# Recognition of a T9SS sorting domain by a helical minibinder

The target is a T9SS type A sorting domain-containing protein from Ignavibacteriota, and the sequence used here may represent just one of its domains.

Target sequence: MVAGFEQINEQAIRDTLASRCLNWLSENVVGIDDQGSLPLAFDLKQNYPNPFNPSTKIAFTLSEKSLTTLKVYDILGNEIITLINEEKPAGTYEVNFDASKLSSGVYLYKLQSNGLVQTRKMLMLK

The binder is a 64-residue miniprotein with three helices.

Starting sequence: SNFFEALAGLDPETRARVMALMVENMDEAIDEIDEKAAQNGGKISDKEFKRIMRKYARKYLKLL

Predicted structure:
């Protein structure tokens, strides 16, 4: 069993049903037992720490190898920086973001890969 | 830069209220961004992203 299951209540019901479907499909496909790992989902995690000053870490997971971008924007939608713009295999990743030259405020970071997008906000407080 | 200068000129209570509303408006912008991306094969152009961000920025800039 993977750690972290006990922190989910109402989401756990929906995730349990989805897990059972994925598990059933995995048993019919077979091939994950050699690696000892579960399939990863496309997921952009909340940065940590948040709020931050002046540095934070952004973690994400990719389900498939694909061209991947991770970009940071200000509240007007101007791109501040591109943290990732390259092909990445499936896996778990963590990137540092240093906002030492930026003003306090709300910023967005957007992960795009394999036809999927997730966006989150982060708060920099100097 | 000018936005944060405007915030600094407000009294602390008003500034906190504006910051809270700004954070809430960002959730709406994020929802629209993700919805547009889902409608377009999981992609959103930089131009469309900026258009959405500026639309919601206008809403909370009116609170200043």
């Amino acid at each position: 069993m993977v750690a972290g299951f006990e922190q989910i209540n109402e989401q756990a019901i929906r995730d349990t049903l989805a897990s059972r479907c994925l598990n059933w499909l995995s048993e019919n496909v077979v091939g994950i037992d050699d690696q000892g790992s579960l399939p990863l989902a496309f997921d952009l995690k909340q940065n940590y720490p948040n709020p931050f000053n002046p540095s934070t870490k952004i973690a994400f997971t990719l389900s498939e190898k694909s061209l991947t971008t991770l970009k940071v924007y200000d509240i007007l939608g101007n791109e501040i920086i591109t943290l990732i713009n390259e092909e990445k295999p499936a896996g778990t990743y963590e990137v540092n973001f240093d906002a030492s030259k930026l003003s306090s405020g709300v910023y967005l970071y957007k992960l795009q890969s394999n036809g999927l997008v997730q966006t989150r906000k982060m708060l920099m407080l100097k | 830069s000018n936005f944060f200068e405007a915030l600094a000129g407000l009294d602390p209570e008003t500034r906190a209220r504006v910051m809270a509303l700004m954070v809430e408006n960002m959730d709406e912008a994020i929802d629209e961004i993700d919805e547009k991306a889902a409608q377009n094969g999981g992609k959103i152009s930089d131009k469309e992203f900026k258009r959405i961000m500026r639309k919601y920025a206008r809403k909370y800039l009116k609170l200043l």

The site on the target spans several strands and their neighbouring loops. The strands supply Y73, G105, V106, L108, K110, Q112, L116, V117, T119, R120 and K121, while the loops supply D74, I75, L76, G77, S104, N114 and G115.

Each trial makes one or more swaps in the parent sequence, meaning the best binder up to that point. All structures, and all gains and losses in binding, are computational estimates rather than measurements.

## 1. D34W

The D34W variant's predicted affinity for the target falls sharply. In the parent sequence, D34 on helix 2 hydrogen-bonds to the target's T119. With tryptophan there, the binder cannot be placed reliably on the target. The indole cannot accept a hydrogen bond as a carboxylate does, and it may also be too bulky for the space.

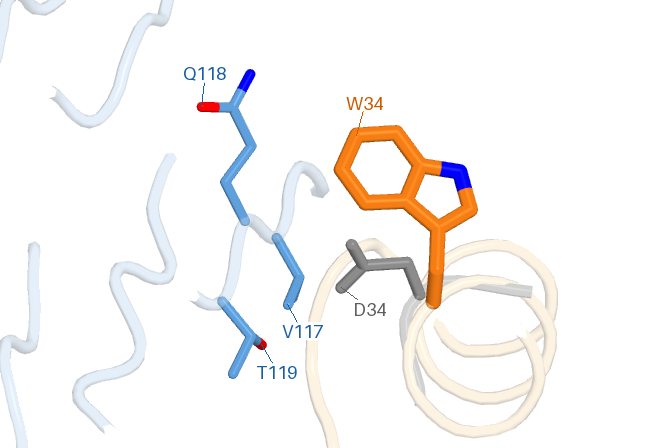
D34W is laid onto the parent's pose near target V117, Q118 and T119, with the old side chain gray, the new one orange and the target's residues blue. Dashes in these pictures mark polar contacts in a single prediction; the text goes by what most predictions agree on, which may be fewer bonds.

## 2. A57Q

For this binder, A57Q is predicted to hinder binding. A57, on helix 3, only grazes the target's I75 and L76, and the variant has no well-defined binding mode. A longer, polar side chain is probably a poor match for these aliphatic neighbours.

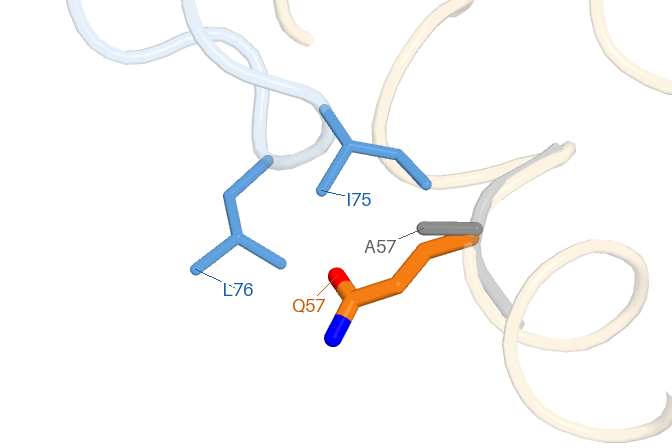
A57Q is shown beside target I75 and L76.

## 3. V23E+D34F

The V23E+D34F variant is expected to bind much worse. On the parent's helix 2, V23 rests against target K121 and D34 hydrogen-bonds to target T119. The variant yields no dependable complex. Phenylalanine, like tryptophan, replaces a hydrogen-bond acceptor with a large ring, but its effect cannot be separated from that of the glutamate.

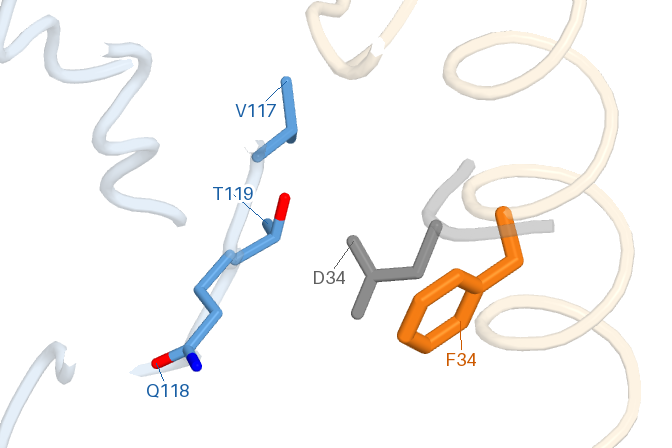
D34F is laid onto the parent's pose near target V117, Q118 and T119.

## 4. M26F

In the M26F variant, the modelled association is far weaker than in the parent sequence. M26 projects from helix 2 into the middle of the site, meeting target I75, L108 and K121. Phenylalanine leaves the binder's placement uncertain. Both side chains are hydrophobic, so the likely difficulty is shape: methionine can bend where a rigid ring cannot.

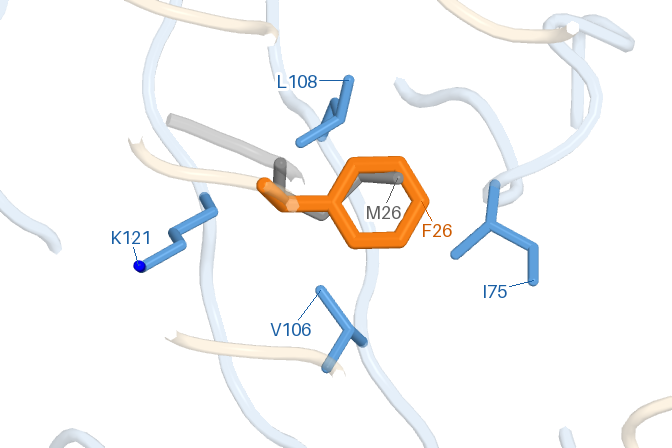
M26F is shown among target I75, V106, L108 and K121.

## 5. F4R+D27N

As a result of F4R+D27N, predicted affinity is lost. In the parent, F4 on helix 1 lies against target S104 and G105, and D27 on helix 2 forms a salt bridge with target K121. No convincing complex emerges for the variant. One swap puts a charge at a packing position and the other neutralizes half of an ion pair, so either could be responsible.

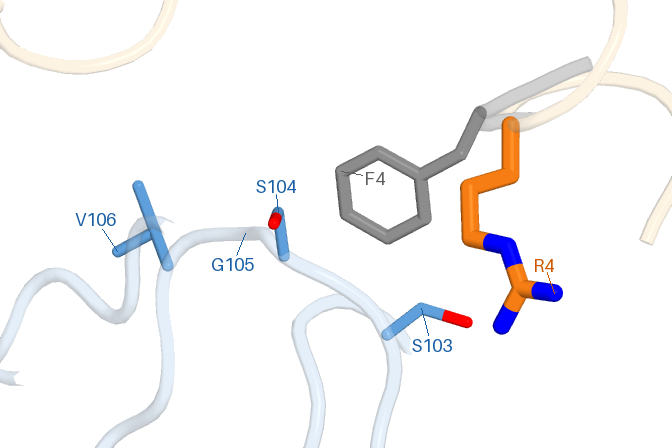
F4R is laid onto the parent's pose near target S103, S104, G105 and V106.

## 6. V23Q+A57I

Once V23Q+A57I is introduced, the design becomes a much weaker binder in the model. The parent's V23 meets target K121, and its A57 brushes target I75 and L76, whereas the variant has no reliable position. Branched isoleucine may crowd the target loop, although the glutamine could equally contribute.

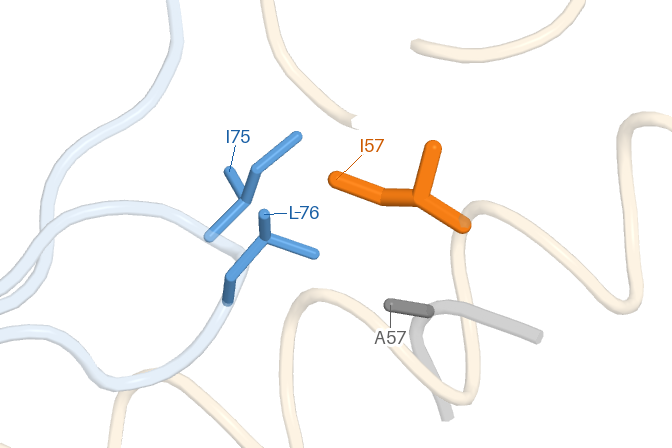
A57I is laid onto the parent's pose beside target I75 and L76.

## 7. K43M+Y60N

The K43M+Y60N variant's computed affinity rises sharply. In the binder's loop, K43 only skims target Q112, whereas M43 lies against target G115 and L116. On helix 3, Y60 rests on target I75; N60 keeps that contact and adds a hydrogen bond to the I75 backbone. A short amide is well suited to pairing with exposed backbone in a loop.

The binder also shifts. Its F3 gains contact with target L76, V23 with target V106, and D27 packs against target K121. Meanwhile its M22, I30 and M53 lose contact with target V106, T119 and I75, respectively. This trial alone cannot divide the credit, and both swaps enter the parent sequence.

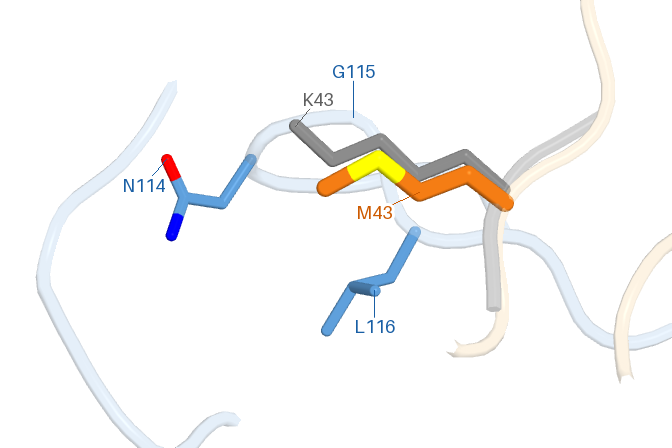
K43M is shown near target N114, G115 and L116, with the old binder laid onto the new pose.

## 8. A16R+M22K

For this binder, A16R+M22K is predicted to hinder binding severely. Both positions lie on helix 2, where A16 has no persistent target contact and M22 now packs against target I75. The variant cannot be positioned with confidence. A lysine charge beside isoleucine is plausibly costly, but the arginine may matter too.

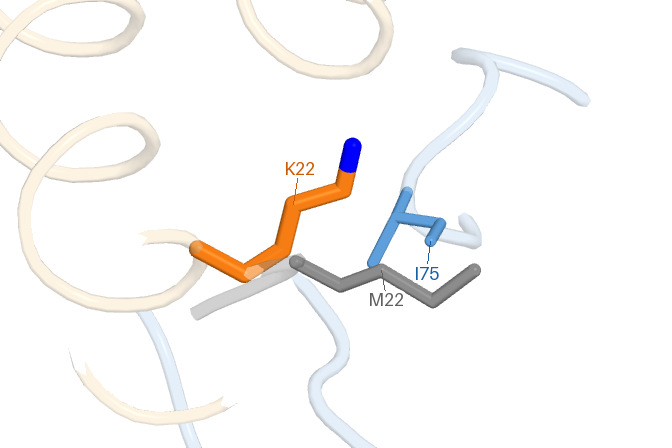
M22K is shown beside target I75.

## 9. D34E

The D34E variant is expected to bind less well. In the current parent, D34 no longer contacts the target consistently, and the longer E34 only just reaches target T119. Binder F4 gains contact with target D74, but a salt bridge between binder D46 and target K110 disappears. That indirect loss may explain the cost of this conservative swap.

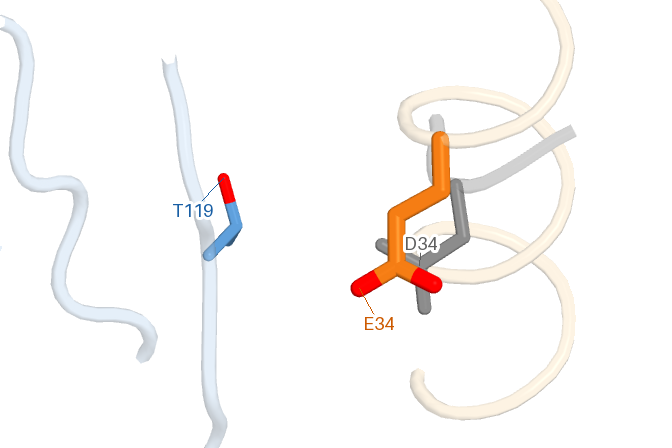
D34E is shown beside target T119.

## 10. A16Y

In the A16Y variant, the predicted association is far weaker than in the parent sequence. A16 makes no lasting contact with the target, yet tyrosine here leaves no trustworthy binding mode. The contacts do not explain this result. Together with trial 8, it suggests that the position tolerates large side chains poorly.

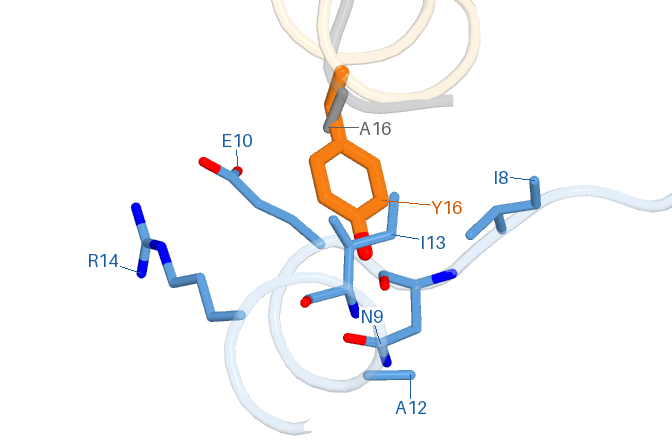
A16Y is laid onto the parent's pose near target I8, N9, E10, A12, I13 and R14.

## 11. V23D

As a result of V23D, a large amount of predicted affinity is gained. The parent's V23 packs against target V106. Aspartate retains that contact, and also meets target K121 and forms a salt bridge with it. Elsewhere, binder F4 gains contact with target D74 and I75, and binder M53 with target Y73.

The likely benefit is a complementary charge on a side chain short enough to preserve packing. Glutamate offers the same charge in trial 3, but it is longer, comes with D34F and sits in an earlier parent. V23D is carried forward.

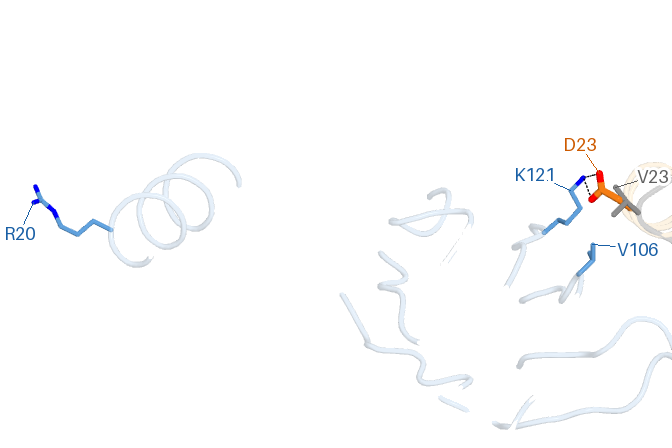
V23D is shown with target R20, V106 and K121.

## 12. D23F+N60D

Once D23F+N60D is introduced, the design is predicted to become a much weaker binder. F23 spreads over target V106, K121, M122 and L123 and makes a backbone hydrogen bond to K121, but the salt bridge from this position is gone. D60 lacks asparagine's side-chain donor, loses the hydrogen bond to target I75 and keeps no stable contact.

The binder shifts, bringing its K50 onto target G77 and moving its M53 from target Y73 to I75. Its I30 and A57 part from target L108 and L76, respectively. The added packing apparently cannot repay these losses, though neither swap is tested alone.

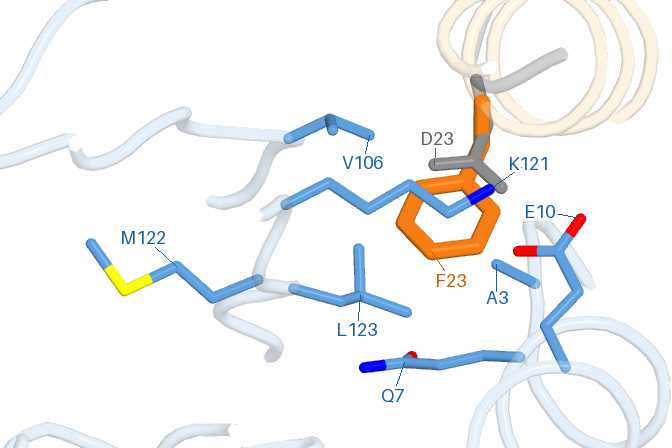
D23F is shown near target V106, K121, M122 and L123, with the old binder laid onto the new pose.

## 13. F3Q

The F3Q variant's computed affinity drops steeply. F3, on helix 1, covers target I75 and L76. Glutamine instead meets target I75, G105 and V106 and hydrogen-bonds to the V106 backbone. Binder F4 loses target D74 and I75, while binder M53 trades target Y73 for I75. The new hydrogen bond seems a poor exchange for aromatic packing on the hydrophobic loop.

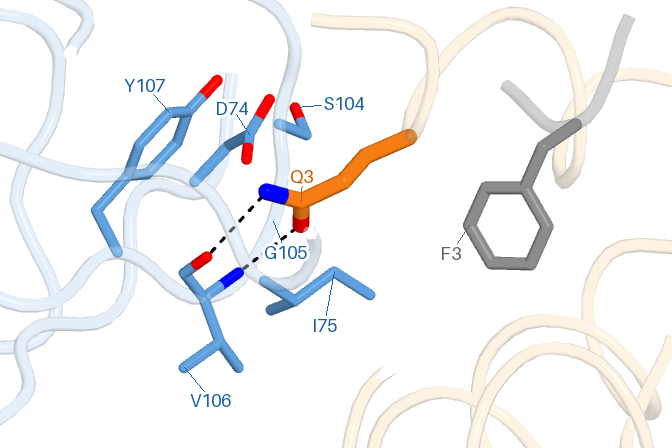
F3Q is shown near target D74, I75, G105 and V106, with the old binder laid onto the new pose.

## 14. F3E

For this binder, F3E is expected to hinder binding greatly. Where phenylalanine covers target I75 and L76, glutamate makes only glancing contact with I75. As the binder shifts, its F4 moves from target D74 to S104 and G105, and its F49 gains target G77. Its M22 and M26 lose target I75 and L108, respectively. A charge at this edge appears to disturb even the central packing.

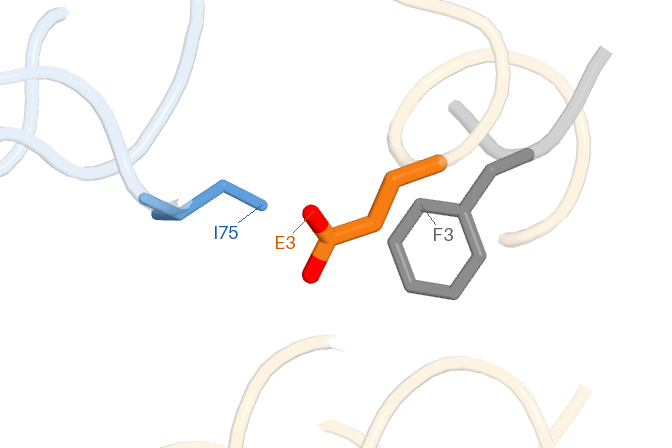
F3E is shown beside target I75, with the old binder laid onto the new pose.

## 15. M43K

The M43K variant, which restores the original loop residue, is predicted to bind better. M43 in the current parent rests on target G115, while lysine reaches both G115 and L116. Its methylene groups can presumably pack while its charged tip stays solvated.

This suggests that Y60N drives the gain in trial 7, although the parent has since acquired V23D. K43 is retained in the parent sequence.

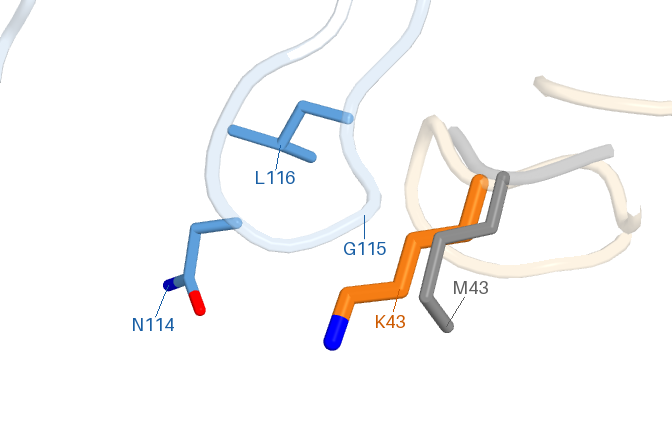
M43K is shown near target N114, G115 and L116.

## 16. F3E with K43 restored

In this F3E variant, the modelled association is far weaker than in the parent sequence. Of the phenylalanine's partners, target I75 and L76, glutamate keeps only L76, and its charge lies close to the similarly negative target D74. Binder F4 gains contact with target S103, and binder D27 packs against target K121. Repulsion may add to the penalty, but loss of the hydrophobic ring is the explanation that fits every swap at position 3.

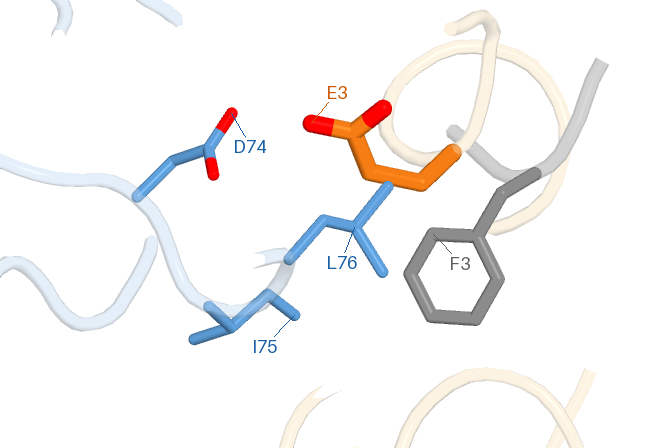
F3E is shown with target D74, I75 and L76.

## 17. M26I

As a result of M26I, much predicted affinity is lost. Methionine spans target I75, V106 and L108, whereas isoleucine meets V106 and K121. The binder shifts, and although its M53 gains target I75, its F3 loses target I75 and L76 and its M22 loses I75. Taken with M26F, this suggests that the position needs methionine's reach and flexibility as well as its hydrophobicity.

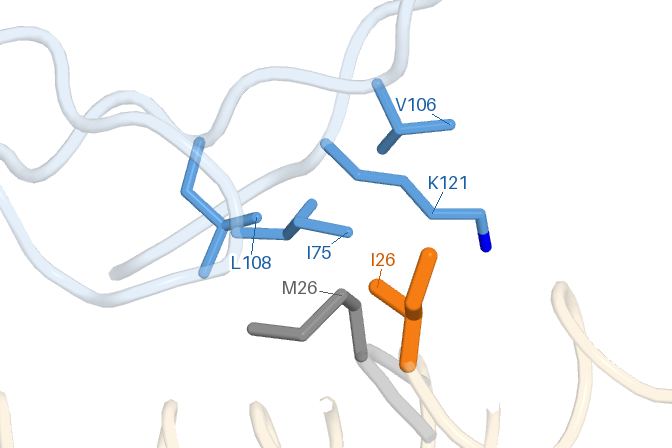
M26I is shown among target I75, V106, L108 and K121.

## What the target wants from a binder

The best design comes from trial 15 and differs from the start by V23D+Y60N. It is predicted to bind far better than the starting design, and its interface is modelled with confidence.

Final sequence: SNFFEALAGLDPETRARVMALMDENMDEAIDEIDEKAAQNGGKISDKEFKRIMRKYARKNLKLL

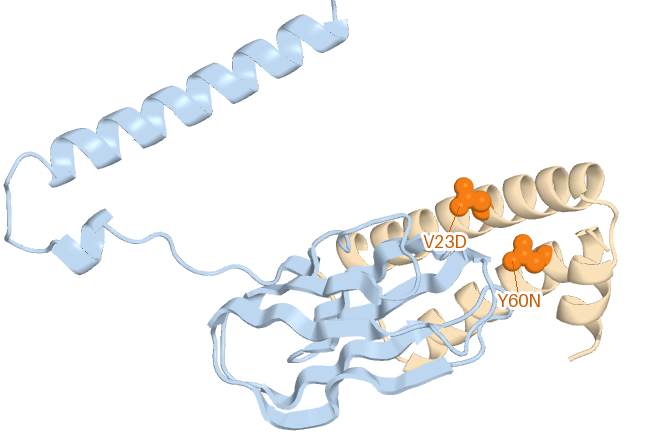
The final complex shows the target in pale blue and the binder in pale orange, with the V23D and Y60N side chains as orange spheres.

The predictions favor hydrophobic cover for the target's I75 and L76, provided by binder F3, F4, M22, A57 and L61. Flexible M26 links that loop to target V106 and L108. Binder I30, F49 and M53 extend the packing across the strands, around target Y73, L108 and K110. At the edge, binder K43 and I44 lie along target G115 to V117, and binder G42 makes a backbone-to-backbone hydrogen bond with V117.

Around this packing, the predictions favor short polar side chains with definite partners: aspartates at binder positions 23 and 27 for target K121, and asparagine at 60 for the backbone of target I75. They disfavor polar or charged replacements for binder F3, a ring or a branched side chain in place of M26, and larger residues at 16, 34 and 57, even where the original residue makes little contact. An extra hydrogen bond or a broader contact is not expected to help if it costs the loop packing or the pairing with K121.